# Substitutions in a minibinder against EcfA2

The binder covers a surface of helices and loops on EcfA2, an ATP-binding protein of an energy-coupling factor transporter from Bacillales. Exposed aromatic rings and leucines lie here among polar and charged side chains.

Target sequence: MDIVFSKVEHRYMEGTPFEKVAIKDFSITIPSGSFTAVIGHTGSGKSTFIQHINGLLRPFAGSVKVGKYEIKAGEKKVDLKELRKRVGLVFQYPEHQLFEETVEKDICFGPINFGLPKDKAIRRAKELLPLVGLKEDILSASPFQLSGGQMRRVAIAGVLAVQPSVLVLDEPAASLDPEGRDQMMKLFYDYHQTNDTTTVLVTHHMEDAAKYADQIIVLHNGSVEMVGGRELIFEQAARLNEIGLDLPKPVRFLQSIKEKFGLEEVPMHFDTKGTSHFLGNVLKHKGE

Starting binder, 64 residues: GKIIINTFQDAVDYIKKNPDKPDVKAMVEEVMKFLKGGKDPKERKTFLILQLYRFIDIFSGREE

Here is the predicted structure of the unmutated complex.
């Protein structure tokens, strides 16, 4: 499902002295089947942007189209239940959405709420458990007796059990150690690849944006600043720094090496392996 | 007829109009217990968003 914002505006605290324009003149297209990262400073409009995708926020101006579903400013009403079925949201701290007596009931809530028979919902939950790194015996446990890591994986399974066509991830790996982050991001990327989802990742982790995204959207003060592939975006070091964003660590390191050794050109590497290989070559030729 | 709740604001409006419904009262109580737990502001905001989203999923489409 394509996601199209057309001149969207949204305001908080409308009609008060503290009214804030959260996004304005906001136009962007997220192609069907893409993995799009959204980066920007705190308050740049990232959360406001993604909350329009399934209609949790209504546009004050413009329109949002998600596949065949369209949400227009000033539109009288539309039951958006089918849109909510197709758009899965994973917020930061997803374990806080757990509320059922058992893990089974929590994972099955979404599918049953959207009309899947209970026996089919349970079968789907069992199929998802290996994908999120859980054993089937967890289904009878109380979600509140689990570790924080297990609770998070249960919450994610509940979102994926609805089989969304659009997967929106709002800092899903925040507060995890590096290993936990890598495992979580791999889970979502593998799901994206297997199911051809349109995937939107909001992150402040530049390495994850560089590693996974087909397209990167840079937000600044409620507007689209830049859109492009990782090379195009992370070449813009000066502009990124001006708007309060950093480079991925490997890219930042290579830029510092370029400056220190007076190199004319440095390849753009987004991982440690490529960076180490380049550095080895530079060091071989020192003194020349 | 059917209850239609799409936006966070629709959910807030429904809660305000129906404070004595048992399910509404239970959810508000759970939110209040969490807010007393001393969590940082970002985690509290995310928790509230998740509860409103859960509320939409539970209540939207029910018959009155």
């Amino acid at each position: 499902m394509d996601i199209v914002f057309s001149k969207v505006e949204h305001r908080y605290m409308e009609g008060t002295p503290f009214e804030k324009v959260a996004i304005k003149d906001f136009s962007i297209t997220i192609p069907s089947g893409s993995f799009t990262a959204v980066i920007g400073h705190t308050g740049s409009g990232k959360s406001t942007f993604i909350q329009h995708i399934n209609g949790l926020l209504r546009p004050f101006a413009g329109s949002v189209k998600v596949g065949k579903y369209e949400i227009k400013a000033g539109e009288k009403k539309v039951d958006l239940k089918e849109l909510r079925k197709r758009v899965g949201l994973v917020f930061q701290y997803p374990e806080h959405q757990l509320f059922e007596e058992t893990v089974e009931k929590d994972i099955c809530f979404g599918p049953i709420n959207f009309g899947l028979p209970k026996d089919k919902a349970i079968r789907r939950a069992k199929e998802l458990l290996p994908l999120v790194g859980l054993k089937e015996d967890i289904l009878s446990a109380s979600p509140f007796q689990l570790s924080g890591g297990q609770m998070r994986r249960v919450a994610i399974a509940g979102v994926l059990a609805v089989q969304p066509s659009v997967l929106v991830l709002d800092e899903p790996a925040a507060s995890l150690d590096p290993e936990g982050r890598d495992q979580m991001m791999k889970l979502f990327y593998d799901y994206h690849q297997t199911n051809d989802t349109t995937t939107v990742l909001v992150t402040h982790h530049m390495e994850d944006a560089a590693k996974y995204a087909d397209q990167i959207i840079v937000l600044h003060n409620g507007s689209v600043e830049m859109v492009g592939g990782r090379e195009l975006i992370f070449e813009q070091a000066a502009r990124l720094n001006e708007i309060g964003l950093d480079l991925p660590k490997p890219v930042r390191f290579l830029q510092s090496i370029k400056e220190k050794f007076g190199l004319e050109e440095v390849p753009m590497h987004f991982d440690t392996k490529g960076t180490s290989h380049f550095l080895g070559n530079v060091l071989k030729h020192k003194g020349e | 007829g059917k209850i239609i709740i799409n936006t966070f604001q629709d959910a807030v409006d429904y809660i305000k109009k129906n404070p004595d419904k048992p399910d509404v009262k239970a959810m508000v109580e759970e939110v209040m217990k969490f807010l007393k737990g001393g969590k940082d502001p970002k985690e509290r905001k995310t928790f509230l968003i998740l509860q409103l989203y859960r509320f939409i999923d539970i209540f939207s489409g029910r018959e009155e």

Every complex described here is a computed model, and every binding outcome is predicted from such models rather than measured. Each mutant is made from the template, the best design so far.

## Serine in place of Phe47, isoleucine in place of Arg54

In binder helix 3, Phe47 rests against target His96 and Arg54 against target Phe99. With both replaced, predicted affinity decreases. The mutant has no reliable modeled placement, but the shorter side chains probably cover these rings less well.

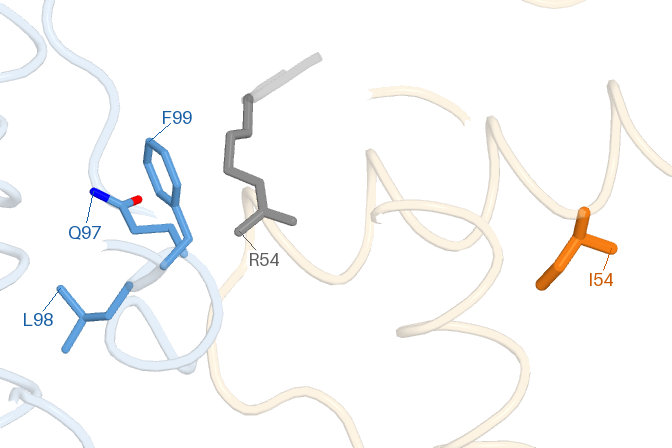
Isoleucine in place of Arg54, overlaid on the template's pose near target Gln97 and Phe99, with the old side chain gray, the new one orange and target residues blue. Throughout, dashed lines are the polar contacts of just the one model drawn; the description keeps to bonds found in a majority of the models.

## Methionine in place of Phe8, threonine in place of Ile56

Phe8, in binder helix 1, touches target Gln51 and Leu56 and shares a backbone hydrogen bond with the latter. Ile56, in helix 3, lies against target Arg84. This mutant is predicted to bind more weakly. Its contacts are uncertain, though lost nonpolar surface at either position could be responsible.

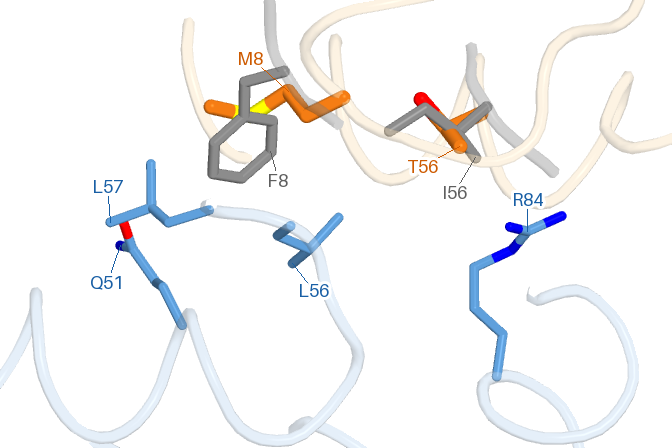
Methionine in place of Phe8 and threonine in place of Ile56, overlaid on the template's pose near target Gln51, Leu56 and Arg84.

## Tyrosine in place of Asp40, tryptophan in place of Arg54

The binder's loop residue Asp40 has no lasting target contact, while Arg54 meets target Phe99. A weaker binder is expected, and no dependable complex emerges. Rigid tryptophan may fit poorly where flexible, charged arginine sits, although the tyrosine could also matter.

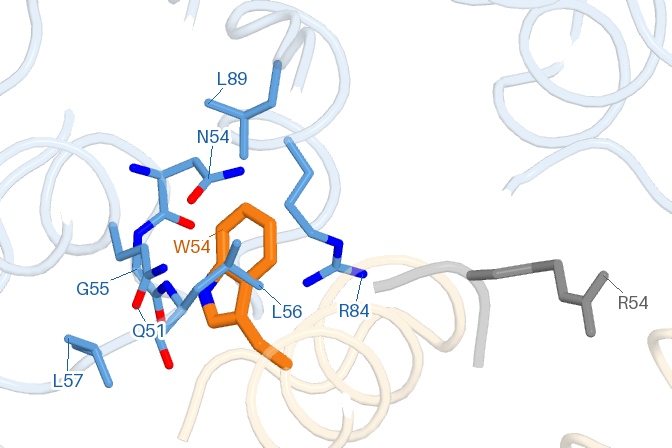
Tryptophan in place of Arg54, overlaid on the template's pose, with target Gln51, Leu56 and Arg84 among the residues drawn.

## Alanine in place of Asn6, leucine in place of Arg54

Asn6, in the binder's opening loop, hydrogen-bonds to target Arg84 and the backbone of Val78 and Leu80. Arg54 leans on target Phe99. Predicted affinity falls, and the binding geometry is unresolved. Alanine cannot make side-chain hydrogen bonds and leucine lacks arginine's reach, so either may contribute.

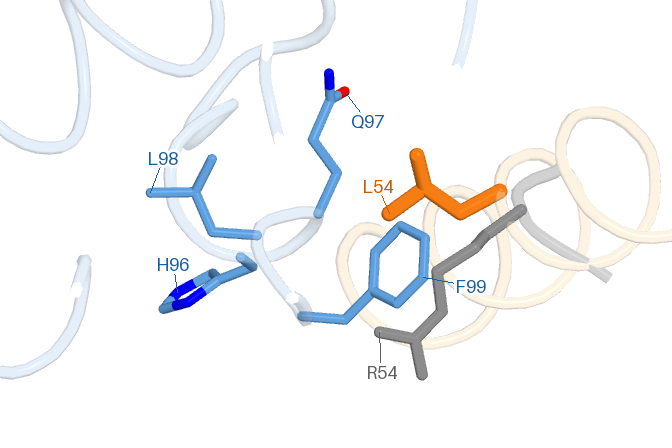
Leucine in place of Arg54, overlaid on the template's pose near target His96, Gln97 and Phe99.

## Aspartate in place of both Ile5 and Tyr53

The binder's loop residue Ile5 hydrogen-bonds through its backbone to target Arg84, and Tyr53 in helix 3 contacts target Leu56 and Leu89. The pair is predicted to weaken binding. No trustworthy contacts are available, but burying a carboxylate among leucines is probably costly.

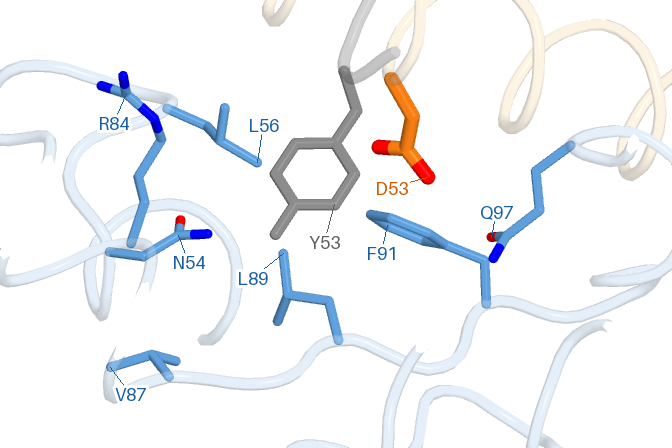
Aspartate in place of Tyr53, overlaid on the template's pose near target Leu56, Leu89 and Phe91.

## Proline in place of Ile5, leucine in place of Arg54

These binder positions supply the backbone bond to target Arg84 and the contact with target Phe99. The mutant is expected to be a weaker binder, with an uncertain position on the target. Proline may constrain the loop unfavorably, and losing the arginine is again a possible cause.

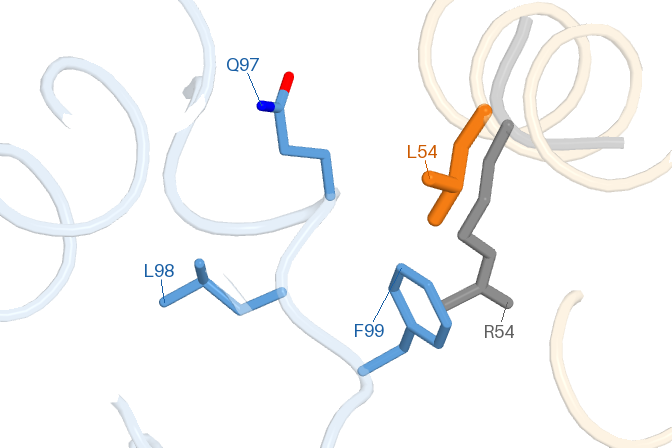
Leucine in place of Arg54, overlaid on the template's pose beside target Gln97, Leu98 and Phe99.

## Threonine in place of Ile5, glutamine in place of Asp10

Binder Ile5 bonds to target Arg84, while Asp10 in helix 1 forms a salt bridge with target Arg58. Predicted affinity decreases. The model is too uncertain to show why, but neutral glutamine cannot preserve the charge pair.

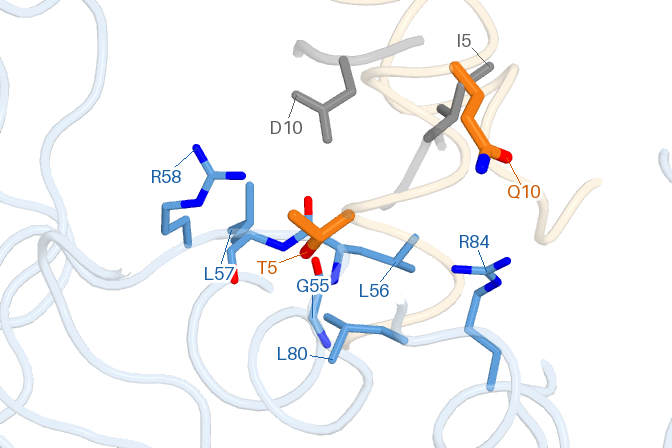
Threonine in place of Ile5 and glutamine in place of Asp10, overlaid on the template's pose near target Arg58 and Arg84.

## Glutamate in place of Leu50, glycine in place of Gln51

Midway along binder helix 3, Leu50 nestles against target Phe91, His96 and Gln97, and Gln51 hydrogen-bonds to the His96 backbone. Weaker binding is predicted, so the starting design remains the template. The new contacts are unresolved; plausibly, glutamate brings charge into a site suited to hydrocarbon while glycine destabilizes the helix.

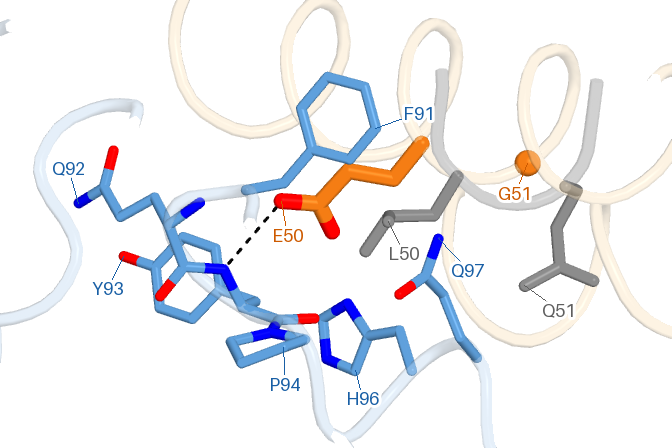
Glutamate in place of Leu50 and glycine in place of Gln51, near target Phe91, His96 and Gln97.

## Tyrosine in place of Met27, glutamate in place of Ile49

Met27, in binder helix 2, makes no consistent target contact, and Ile49 in helix 3 touches target Phe91. Predicted affinity increases greatly, and this mutant becomes the template.

Tyr27 reaches target Phe99, and Glu49 hydrogen-bonds to target Gln51. Among other shifts, binder Arg54 gains a salt bridge with target Asp106, while binder Asp57 loses one with Arg84. Added aromatic packing and the polar contact may both help, but their effects cannot be separated.

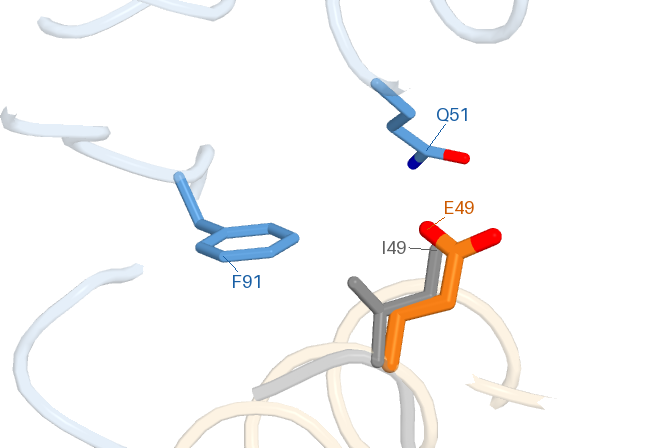
Glutamate in place of Ile49, with target Gln51 and Phe91.

## Phenylalanine in place of Ser60

Ser60, in the loop after binder helix 3, only grazes target Arg84. This single substitution is predicted to bind far more weakly. With no reliable complex, contacts do not explain the loss, though the bulky ring might crowd the interface edge.

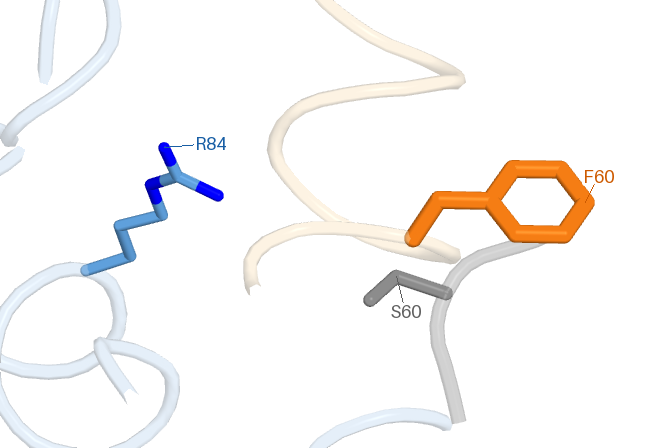
Phenylalanine in place of Ser60, with target Arg84.

## Phenylalanine in place of Tyr53

Binder Tyr53 now lies against target Leu56 and Phe91. Predicted affinity is essentially unchanged, and the template keeps tyrosine. Phenylalanine touches the same residues, suggesting that the ring does the work and the hydroxyl is dispensable.

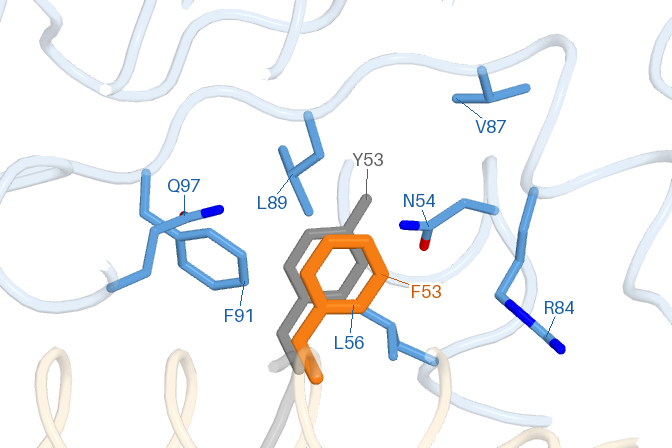
Phenylalanine in place of Tyr53, near target Leu56, Leu89 and Phe91.

## Leucine in place of Asp57

Asp57, late in binder helix 3, sits against target Phe109. The mutant is predicted to bind more tightly and becomes the template.

Leu57 contacts target Arg84, Phe109 and Phe114, and its backbone hydrogen-bonds to Asn113. A nonpolar side chain probably suits these rings better than a carboxylate that has lost its salt bridge. Elsewhere, binder Lys2 pairs with target Asp79, and binder Asn6 rearranges its hydrogen bonds.

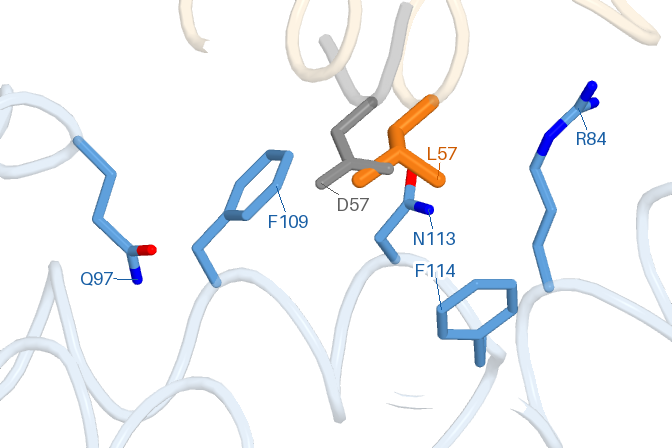
Leucine in place of Asp57, near target Arg84, Phe109, Asn113 and Phe114.

## Isoleucine in place of Leu50, methionine in place of Gln51

Binder Leu50 contacts target Phe91, His96 and Gln97, while binder Gln51 bonds to the His96 backbone and touches Phe99. A stronger binder is expected, and both substitutions enter the template.

Ile50 keeps the same partners. Met51 gives up the hydrogen bond but stays on target Phe99, and binder Lys39 gains a hydrogen bond to His96. Methionine may suit the aromatic surface better, or isoleucine may fit more snugly; neither is tested alone.

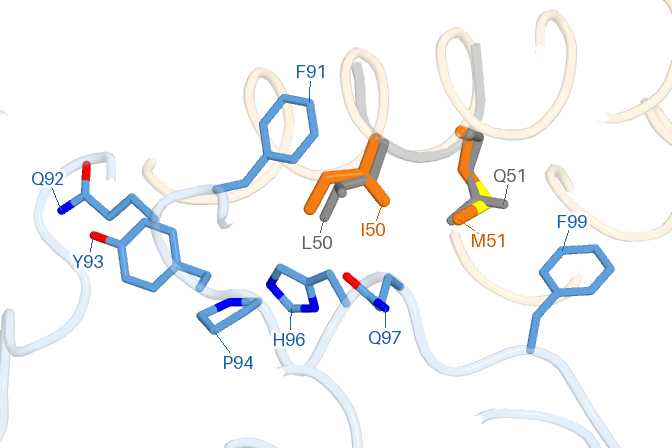
Isoleucine in place of Leu50 and methionine in place of Gln51, near target Phe91, His96, Gln97 and Phe99.

## Leucine in place of Ile5, valine in place of Gly38

In the binder's loops, Ile5 now just brushes target Arg84, and Gly38 has no regular partner. Predicted affinity stays about level, so the template is retained. Leu5 makes a backbone hydrogen bond to Arg84, and Val38 skims target His96. Binder Asp10 gains a salt bridge with target Lys77, but binder Lys2 and Lys39 lose contacts, so the changes may cancel.

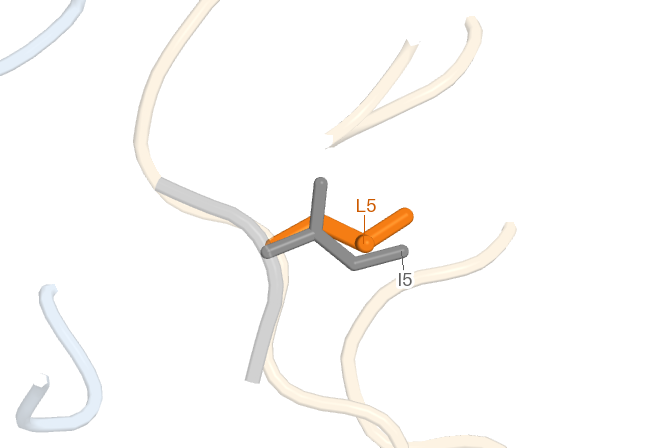
Leucine in place of Ile5, with no target residue near enough to draw.

## Glycine in place of Phe8, aspartate in place of Leu57

Binder Phe8 covers target Gln51 and Leu56, while binder Leu57 meets target Arg84, Phe109 and Phe114. Predicted affinity drops sharply, and the mutant cannot be placed reliably. It probably loses nonpolar packing at both sites. Earlier templates form modeled complexes with Asp57, which suggests that glycine adds to the loss.

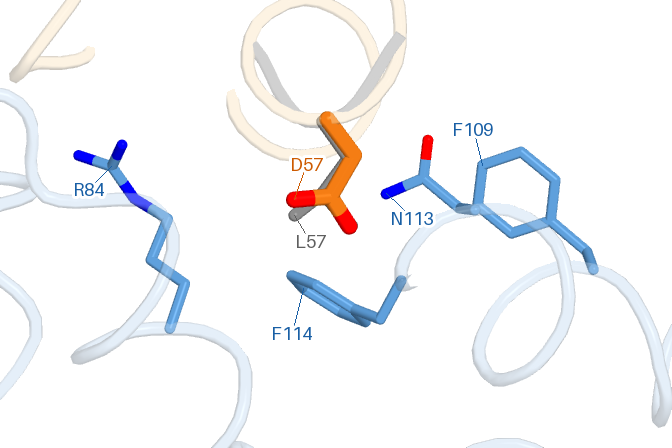
Aspartate in place of Leu57, overlaid on the template's pose near target Arg84, Phe109 and Phe114.

## The final design and what the target favors

The best design carries Tyr27, Glu49, Ile50, Met51 and Leu57, and is predicted to bind far more tightly than the start, with a confidently modeled interface.

Final sequence: GKIIINTFQDAVDYIKKNPDKPDVKAYVEEVMKFLKGGKDPKERKTFLEIMLYRFILIFSGREE

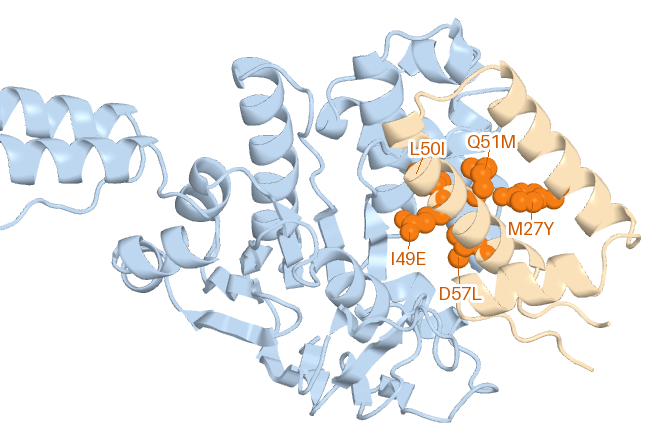
The final complex, with the target pale blue, the binder pale orange and side chains that differ from the start as orange spheres.

The predictions favor a largely nonpolar face on binder helix 3: a branched hydrocarbon at 50 against target Phe91 and His96, tyrosine or phenylalanine at 53 against Leu56 and Phe91, and leucine at 57 against Phe109 and Phe114. They also favor keeping binder Phe8 on target Leu56 and surrounding target Phe99 with binder Tyr27, Met51 and Arg54, although that evidence comes from paired substitutions.

Among polar binder residues, the favored designs keep Asn6 for hydrogen bonding and Asp10 opposite target Arg58. Glu49 accompanies a large predicted gain, but its hydrogen bond is absent from the final interface, leaving its role uncertain.

The predictions disfavor phenylalanine at binder position 60 and aspartate at 57. Less certainly, they argue against acidic residues at 50 or 53, removing the ring at 8, and trading Arg54 for a hydrophobic residue.